A nanobody against an Amphimedon queenslandica death domain-containing protein

The target, possibly one domain of the full protein: MATPFVKESKRHQPLKIFDLDKILTLLKRHRFSSHRYYDLGLDLGLHSHTLHDIENKYYGDADRCLRECLIAWLLQRDSVMRGGPTYDALIQALRKMGANAVADGIEEDSKE

The starting nanobody, numbered sequentially rather than by an antibody scheme: EVQLVESGGGLVQAGGSLRLSCVASGITDGITHMAWYRQPPGNERDWVATIVDDRTFYADSVKGRFTVSRDNAKNTLYLQMNSLEPEDTATYYCWDLLRGIWGQGTLVTVSS

In silico complex, binder last:
């Protein structure tokens, strides 16, 4: 019933700043730990100096650090990966950092 | 603790103007990442506008009619709404992107 469906357009649609809440909801639903924000940010294409500044500004508050990383990514503050911010880019970054269960969950939700 | 309180809603004739305010309390480091959303009766919340530092972003449906701004001295976010249409009828919410908190909302009703 679930088709091996050609409609991957949602996965490749450009994400915007107003998608932040949906992205955070998906990450929490699939139990992504906010403490891993730095690795996620690197794999999403943020520069290390951007992540270091976020870490210093919000030290001890992993949730704010994660939010600021995602905001910076969605606004393309650094030269992010080619193709811009998409669910596909998020899924690939999660897999690269070994968060495969989170990536699998988001991938399944994004087919809808 | 940070709290957001919206005000300025009310009943207005089509073509009229309103200015909404969102006052943030408990702030020590400013309201630099803020957004307005609205929820029309019986519908989901829709994004209206976002301000991040000095950059502003608008939904296509309000571009040219609405202006988001803030006054950091008063810890207040504003939404100037001009050329109001009945389709703008909604409860308007402010959202702090970094802290992940919403205000309680203020109702705007635009009569034809």
């Amino acid at each position: 019933m679930a088709t091996p469906f050609v409609k991957e357009s949602k996965r490749h649609q450009p994400l915007k700043i107003f998608d932040l809440d949906k992205i955070l909801t998906l990450l929490k639903r699939h139990r992504f730990s906010s403490h891993r924000y730095y690795d996620l940010g690197l794999d999403l294409g943020l520069h290390s100096h951007t992540l270091h500044d976020i870490e210093n500004k919000y030290y001890g508050d992993a949730d704010r650090c994660l939010r600021e990383c995602l905001i910076a990514w969605l606004l393309q503050r650094d030269s992010v990966m080619r193709g811009g911010p998409t669910y596909d880019a998020l899924i690939q970054a999660l897999r690269k950092m070994g968060a495969n269960a989170v990536a699998d969950g988001i991938e399944e939700d994004s087919k809808e | 603790e940070v709290q957001l309180v919206e005000s300025g809603g009310g009943l207005v004739q089509a073509g009229g103007s309103l200015r909404l305010s969102c006052v943030a309390s408990g702030i020590t480091d400013g309201i630099t990442h803020m957004a307005w959303y609205r929820q029309p009766p019986g519908n989901e919340r829709d994004w209206v506008a976002t301000i991040v530092d000095d950059r502003t972003f608008y939904a296509d449906s309000v571009k040219g009619r609405f202006t988001v701004s803030r006054d950091n001295a008063k810890n207040t976010l504003y939404l100037q709404m001009n050329s109001l249409e009945p389709e703008d009828t909604a409860t308007y919410y402010c959202w702090d992107l970094l802290r992940g908190i919403w205000g309680q909302g203020t109702l705007v009703t635009v009569s034809s």

Every structure and binding effect described here is computed rather than measured.

Problem: The binder's Gly100, in CDR3, only grazes target Arg67. Does predicted binding survive G100Q intact?

Solution: No, it weakens sharply. The variant cannot be placed reliably on the target, so there are no new contacts to explain the loss. The starting design remains the incumbent.

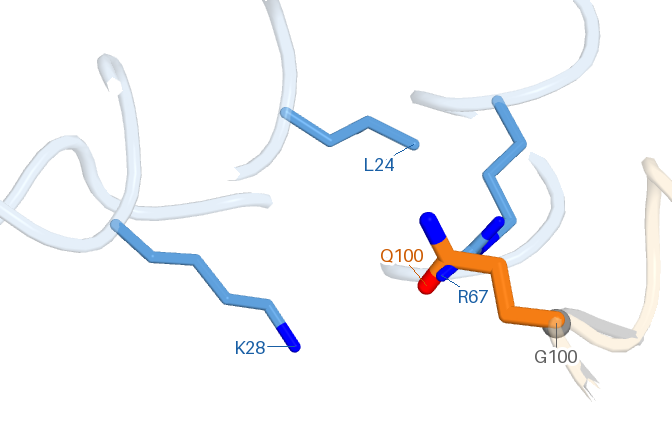
G100Q, overlaid on the earlier pose near target Leu24, Lys28 and Arg67, with the old side chain gray, the new one orange and target residues blue. Only one of the repeated predictions is pictured each time, with dashes for its possible hydrogen bonds; the description keeps to bonds found in a majority of the models.

Problem: The binder's Ala59, in CDR2, has no consistent contact with the target. What does A59W do to predicted binding?

Solution: It strengthens it greatly, and A59W joins the incumbent. Trp59 brushes target Phe18, while binder Val52 gains contact with target Ile71 and binder Leu98 trades Ile71 for target Tyr58. So light a touch hardly explains the gain, but the large ring may help the whole interface settle.

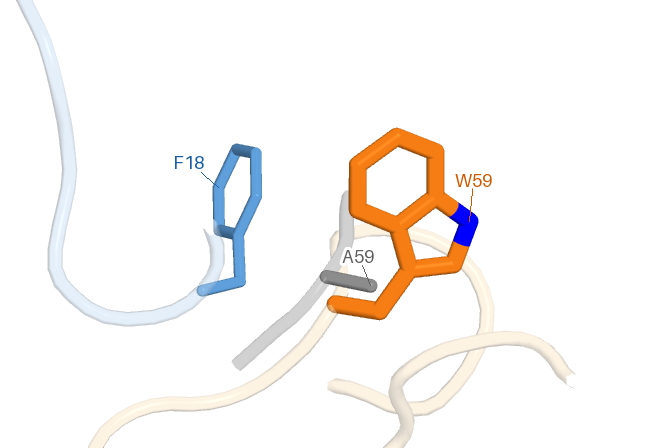
A59W beside target Phe18.

Problem: The binder's His33, in CDR1, hydrogen-bonds to target Glu68 and rests against both it and Ile71. Would ordering H33V give me a better predicted binder than I have now?

Solution: No, a much worse one, with no dependable binding position. Valine is shorter and nonpolar, and probably cannot reproduce the fit of the histidine ring.

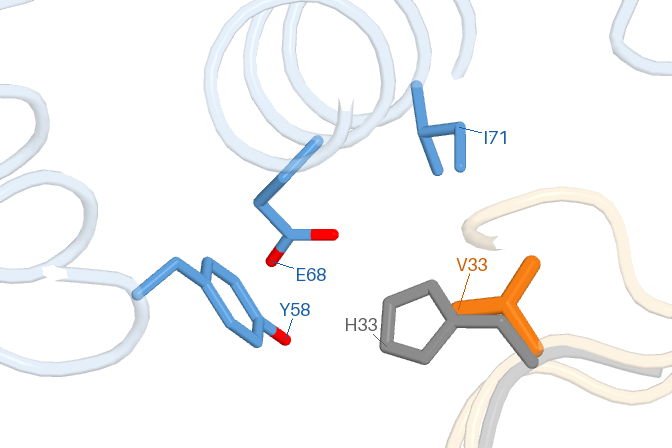
H33V, overlaid on the earlier pose near target Tyr58, Glu68 and Ile71.

Problem: The binder's Thr50, in CDR2, sits against target Ile17. If T50V were made, would predicted binding suffer?

Solution: No, it would improve greatly, and the mutation is kept. Val50 touches both target Ile17 and Phe18, and binder Trp47 gains a hydrogen bond to the Phe18 backbone and contact with target Asp21. Replacing a hydroxyl with a methyl likely suits this greasy patch without adding bulk. The gain comes even though binder His33 loses its hydrogen bond to target Glu68.

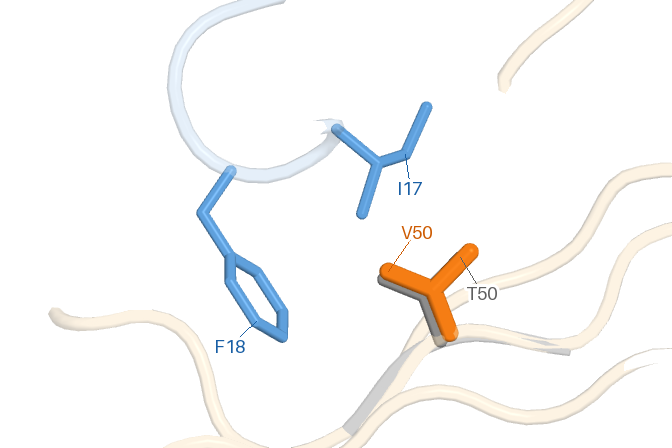
T50V beside target Ile17 and Phe18.

Problem: The binder's Val50 now lies against target Ile17 and Phe18. Does predicted binding survive V50I intact?

Solution: No, it weakens, and valine stays. Ile50 keeps both partners, but binder Trp47 loses contact with target Asp21. The extra carbon may crowd a space that valine already fills.

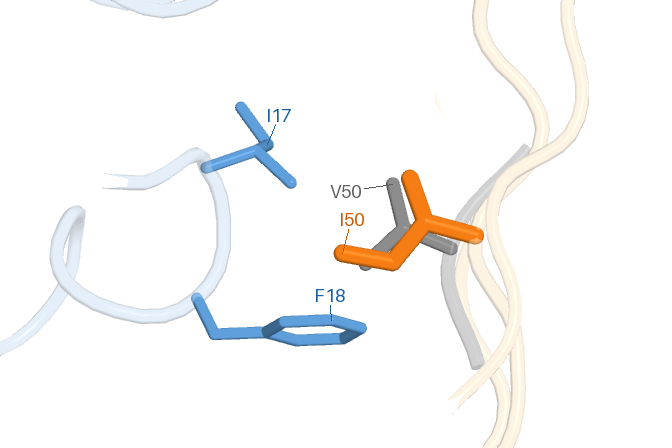
V50I beside target Ile17 and Phe18.

Problem: The binder's Phe57, in CDR2, spans target Ile17, Phe18 and Leu75. What does F57Y do to predicted binding?

Solution: It weakens it severely. The binder shifts, and Tyr57 keeps only Leu75. Binder Asp29 loses its salt bridge to target Arg64, and binder Trp47 its hydrogen bond to the Phe18 backbone. The added hydroxyl probably fits poorly on this nonpolar surface.

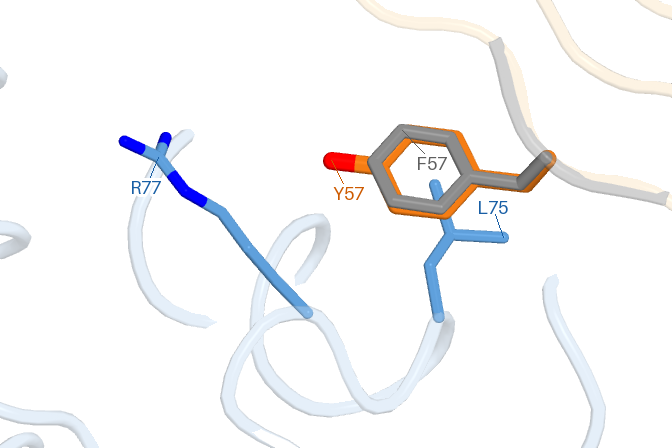
F57Y near target Leu75 and Arg77, with the old binder overlaid on the new pose.

Problem: The binder's Val52, also in CDR2, nestles against target Ile71 and Leu75. Would ordering V52I give me a better predicted binder?

Solution: No, a far worse one. Although larger, Ile52 only skims those residues, and binder Leu97 loses contact with Ile71. The longer branch may disturb a close fit against the target helix.

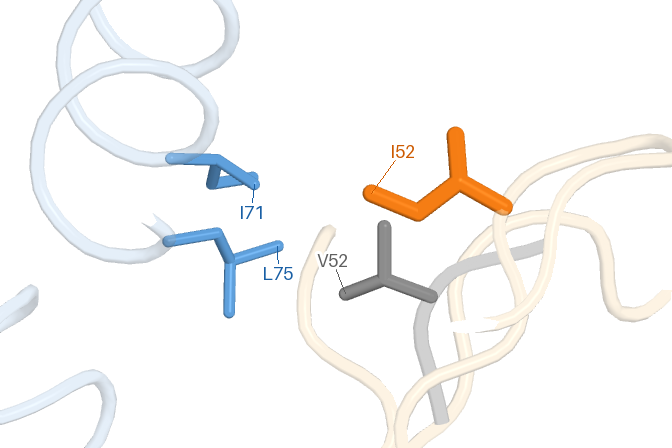
V52I beside target Ile71 and Leu75.

Problem: The binder's Gly100 still just brushes target Arg67. If G100D were made, would predicted binding suffer?

Solution: No, it would hold about steady, and the incumbent keeps glycine. Asp100 leans against Arg67 and forms a salt bridge, whose benefit may be offset by the cost of shedding water. Its shorter reach or complementary charge could explain why aspartate is tolerated where glutamine is not.

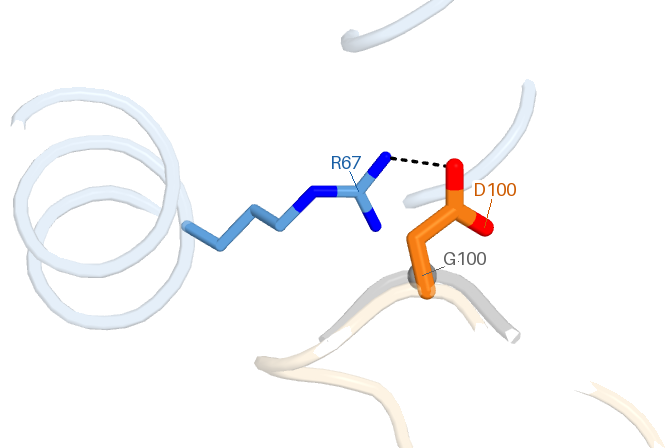
G100D beside target Arg67.

Problem: The binder's own Tyr58, in CDR2, lightly touches target Phe18. Does predicted binding survive Y58W intact?

Solution: No, it weakens greatly. Trp58 has no lasting contact with the target, and binder His33 regains its hydrogen bond to target Glu68. These small changes do not account for so large a loss.

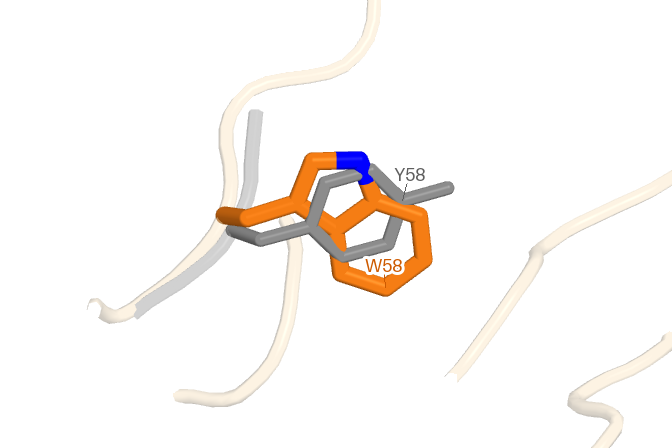
Y58W, with the old binder overlaid on the new pose and no target residue close enough to draw.

Problem: The binder's Leu98, in CDR3, fits against target Tyr58, Arg67 and Glu68. What does L98F do to predicted binding?

Solution: It weakens it drastically, leaving no trustworthy model of the complex. Phenylalanine is also hydrophobic, so the likely trouble is the size and shape of its rigid ring.

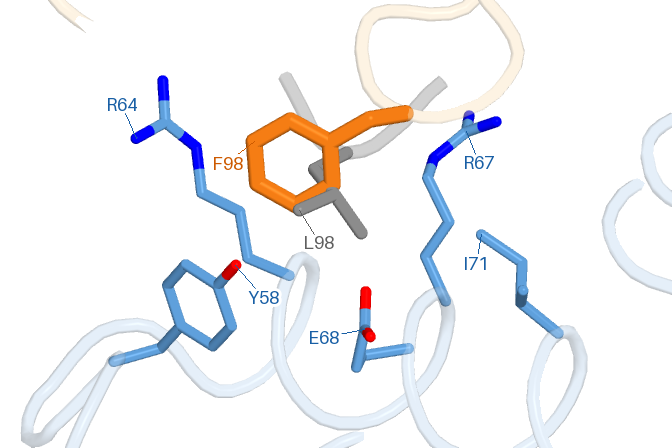
L98F among target Tyr58, Arg64, Arg67, Glu68 and Ile71.

Problem: The binder's Arg99, in CDR3, lies against target Arg64, bringing two positive charges together. Would ordering R99K give me a better predicted binder?

Solution: No, a much worse one. Lys99 still touches Arg64, so the contacts leave the drop unexplained. Possibly lysine's concentrated charge is harder to accommodate there than arginine's flat, diffuse one.

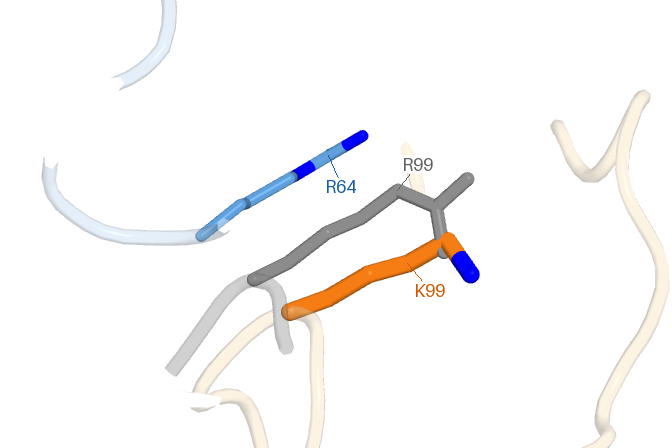
R99K beside target Arg64.

Problem: The binder's Leu98 remains in contact with target Tyr58, Arg67 and Glu68. If L98Q were made, would predicted binding suffer?

Solution: Yes, badly, and the variant finds no convincing position on the target. Glutamine is close to leucine in size but polar. Taken with L98F, this suggests that the site needs both leucine's shape and its nonpolar character.

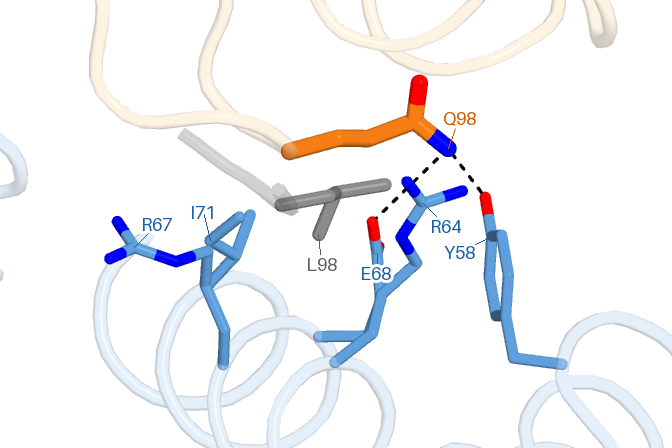
L98Q among target Tyr58, Arg64, Arg67, Glu68 and Ile71.

Problem: In the incumbent, the binder's His33 rests against target Ile71. Does predicted binding survive H33Y intact?

Solution: No, it weakens sharply, and the binder's placement becomes uncertain. With both smaller valine and larger tyrosine faring poorly, histidine's compact ring appears to suit the space. Its hydrogen bond to target Glu68 is unlikely to be the key, since the incumbent lacks it.

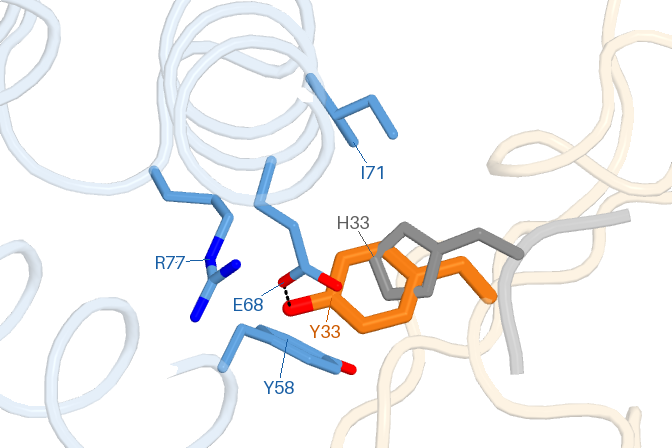
H33Y, shown with target Tyr58, Glu68, Ile71 and Arg77.

Problem: The binder's Trp95, at the start of CDR3, lies against target Asp21. What does W95K do to predicted binding?

Solution: It strengthens it, and W95K enters the incumbent. Lys95 forms a salt bridge with Asp21, giving that carboxylate a better-matched partner than an aromatic ring. This apparently outweighs the lysine's closeness to positively charged target Arg67.

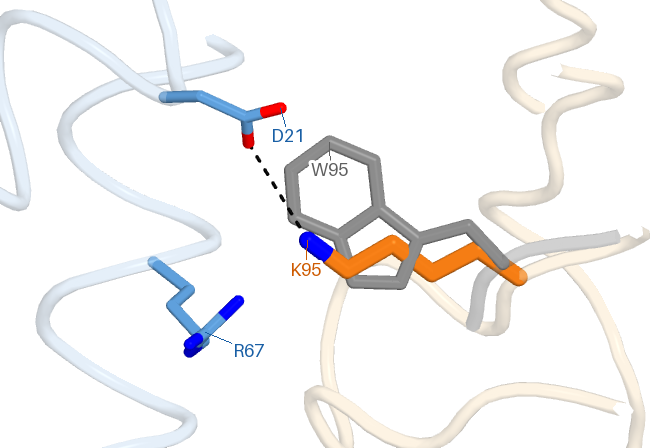
W95K with target Asp21 and Arg67.

Problem: The binder's Arg99 still presses against the like-charged target Arg64. Would ordering R99G give me a better predicted binder?

Solution: No, a roughly equivalent one, so arginine stays. Gly99 only grazes target Arg64 and Arg67, and binder Asp96 takes over the salt bridge to Arg64 from binder Asp29. Relief from repulsion may balance the lost contact.

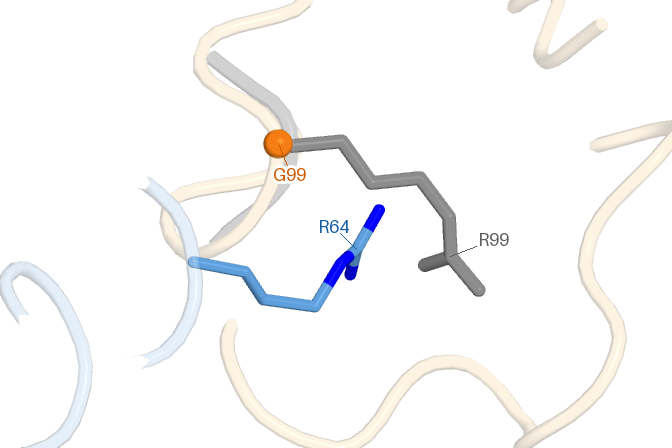
G99 replacing Arg99 (R99G) near target Arg64.

Problem: The binder's Arg99 has target Arg64 as its partner. If R99W were made, would predicted binding suffer?

Solution: No, it would hold about steady, and the incumbent is unchanged. Trp99 lies against Arg64 without a charge clash. Since both glycine and tryptophan are tolerated, size seems to matter little here, and removing the charge brings no net gain.

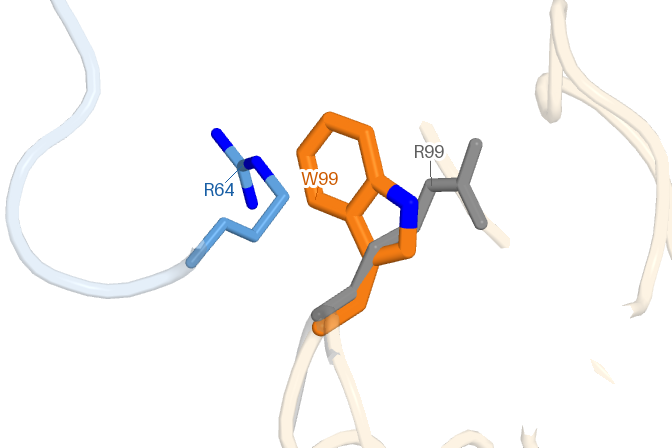
R99W beside target Arg64.

The best design overall is T50V+A59W+W95K, confidently modelled and predicted to bind far better than the start: EVQLVESGGGLVQAGGSLRLSCVASGITDGITHMAWYRQPPGNERDWVAVIVDDRTFYWDSVKGRFTVSRDNAKNTLYLQMNSLEPEDTATYYCKDLLRGIWGQGTLVTVSS

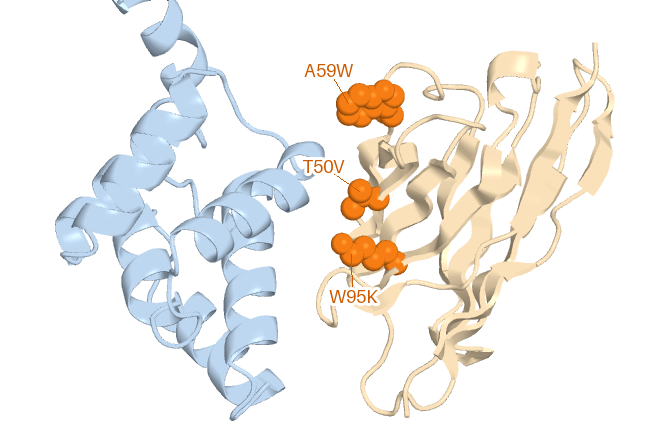
The final complex, with the target pale blue, the binder pale orange and the side chains that differ from the start as orange spheres.

The predictions favor a closely fitted nonpolar surface over target Ile17, Phe18, Leu20, Ile71 and Leu75. On the binder, that means small valines at 50 and 52, phenylalanine at 57, tryptophan at 59 and histidine at 33, with Trp47 and Leu97 left in place though never varied. Binder position 98 favors leucine against target Tyr58, Arg67 and Glu68. Among charged pairings, lysine at binder position 95 opposite target Asp21 is the one predicted to help, and binder Asp29 also pairs with target Arg64 in the final model.

The predictions argue against added bulk at binder positions 33, 50, 52, 58 and 98, valine at 33, and extra polarity at 50, 57 or 98. Positions 99 and 100 allow more variety, though not lysine at 99 or glutamine at 100. Throughout, a good fit appears to count for more than an additional hydrogen bond or salt bridge alone.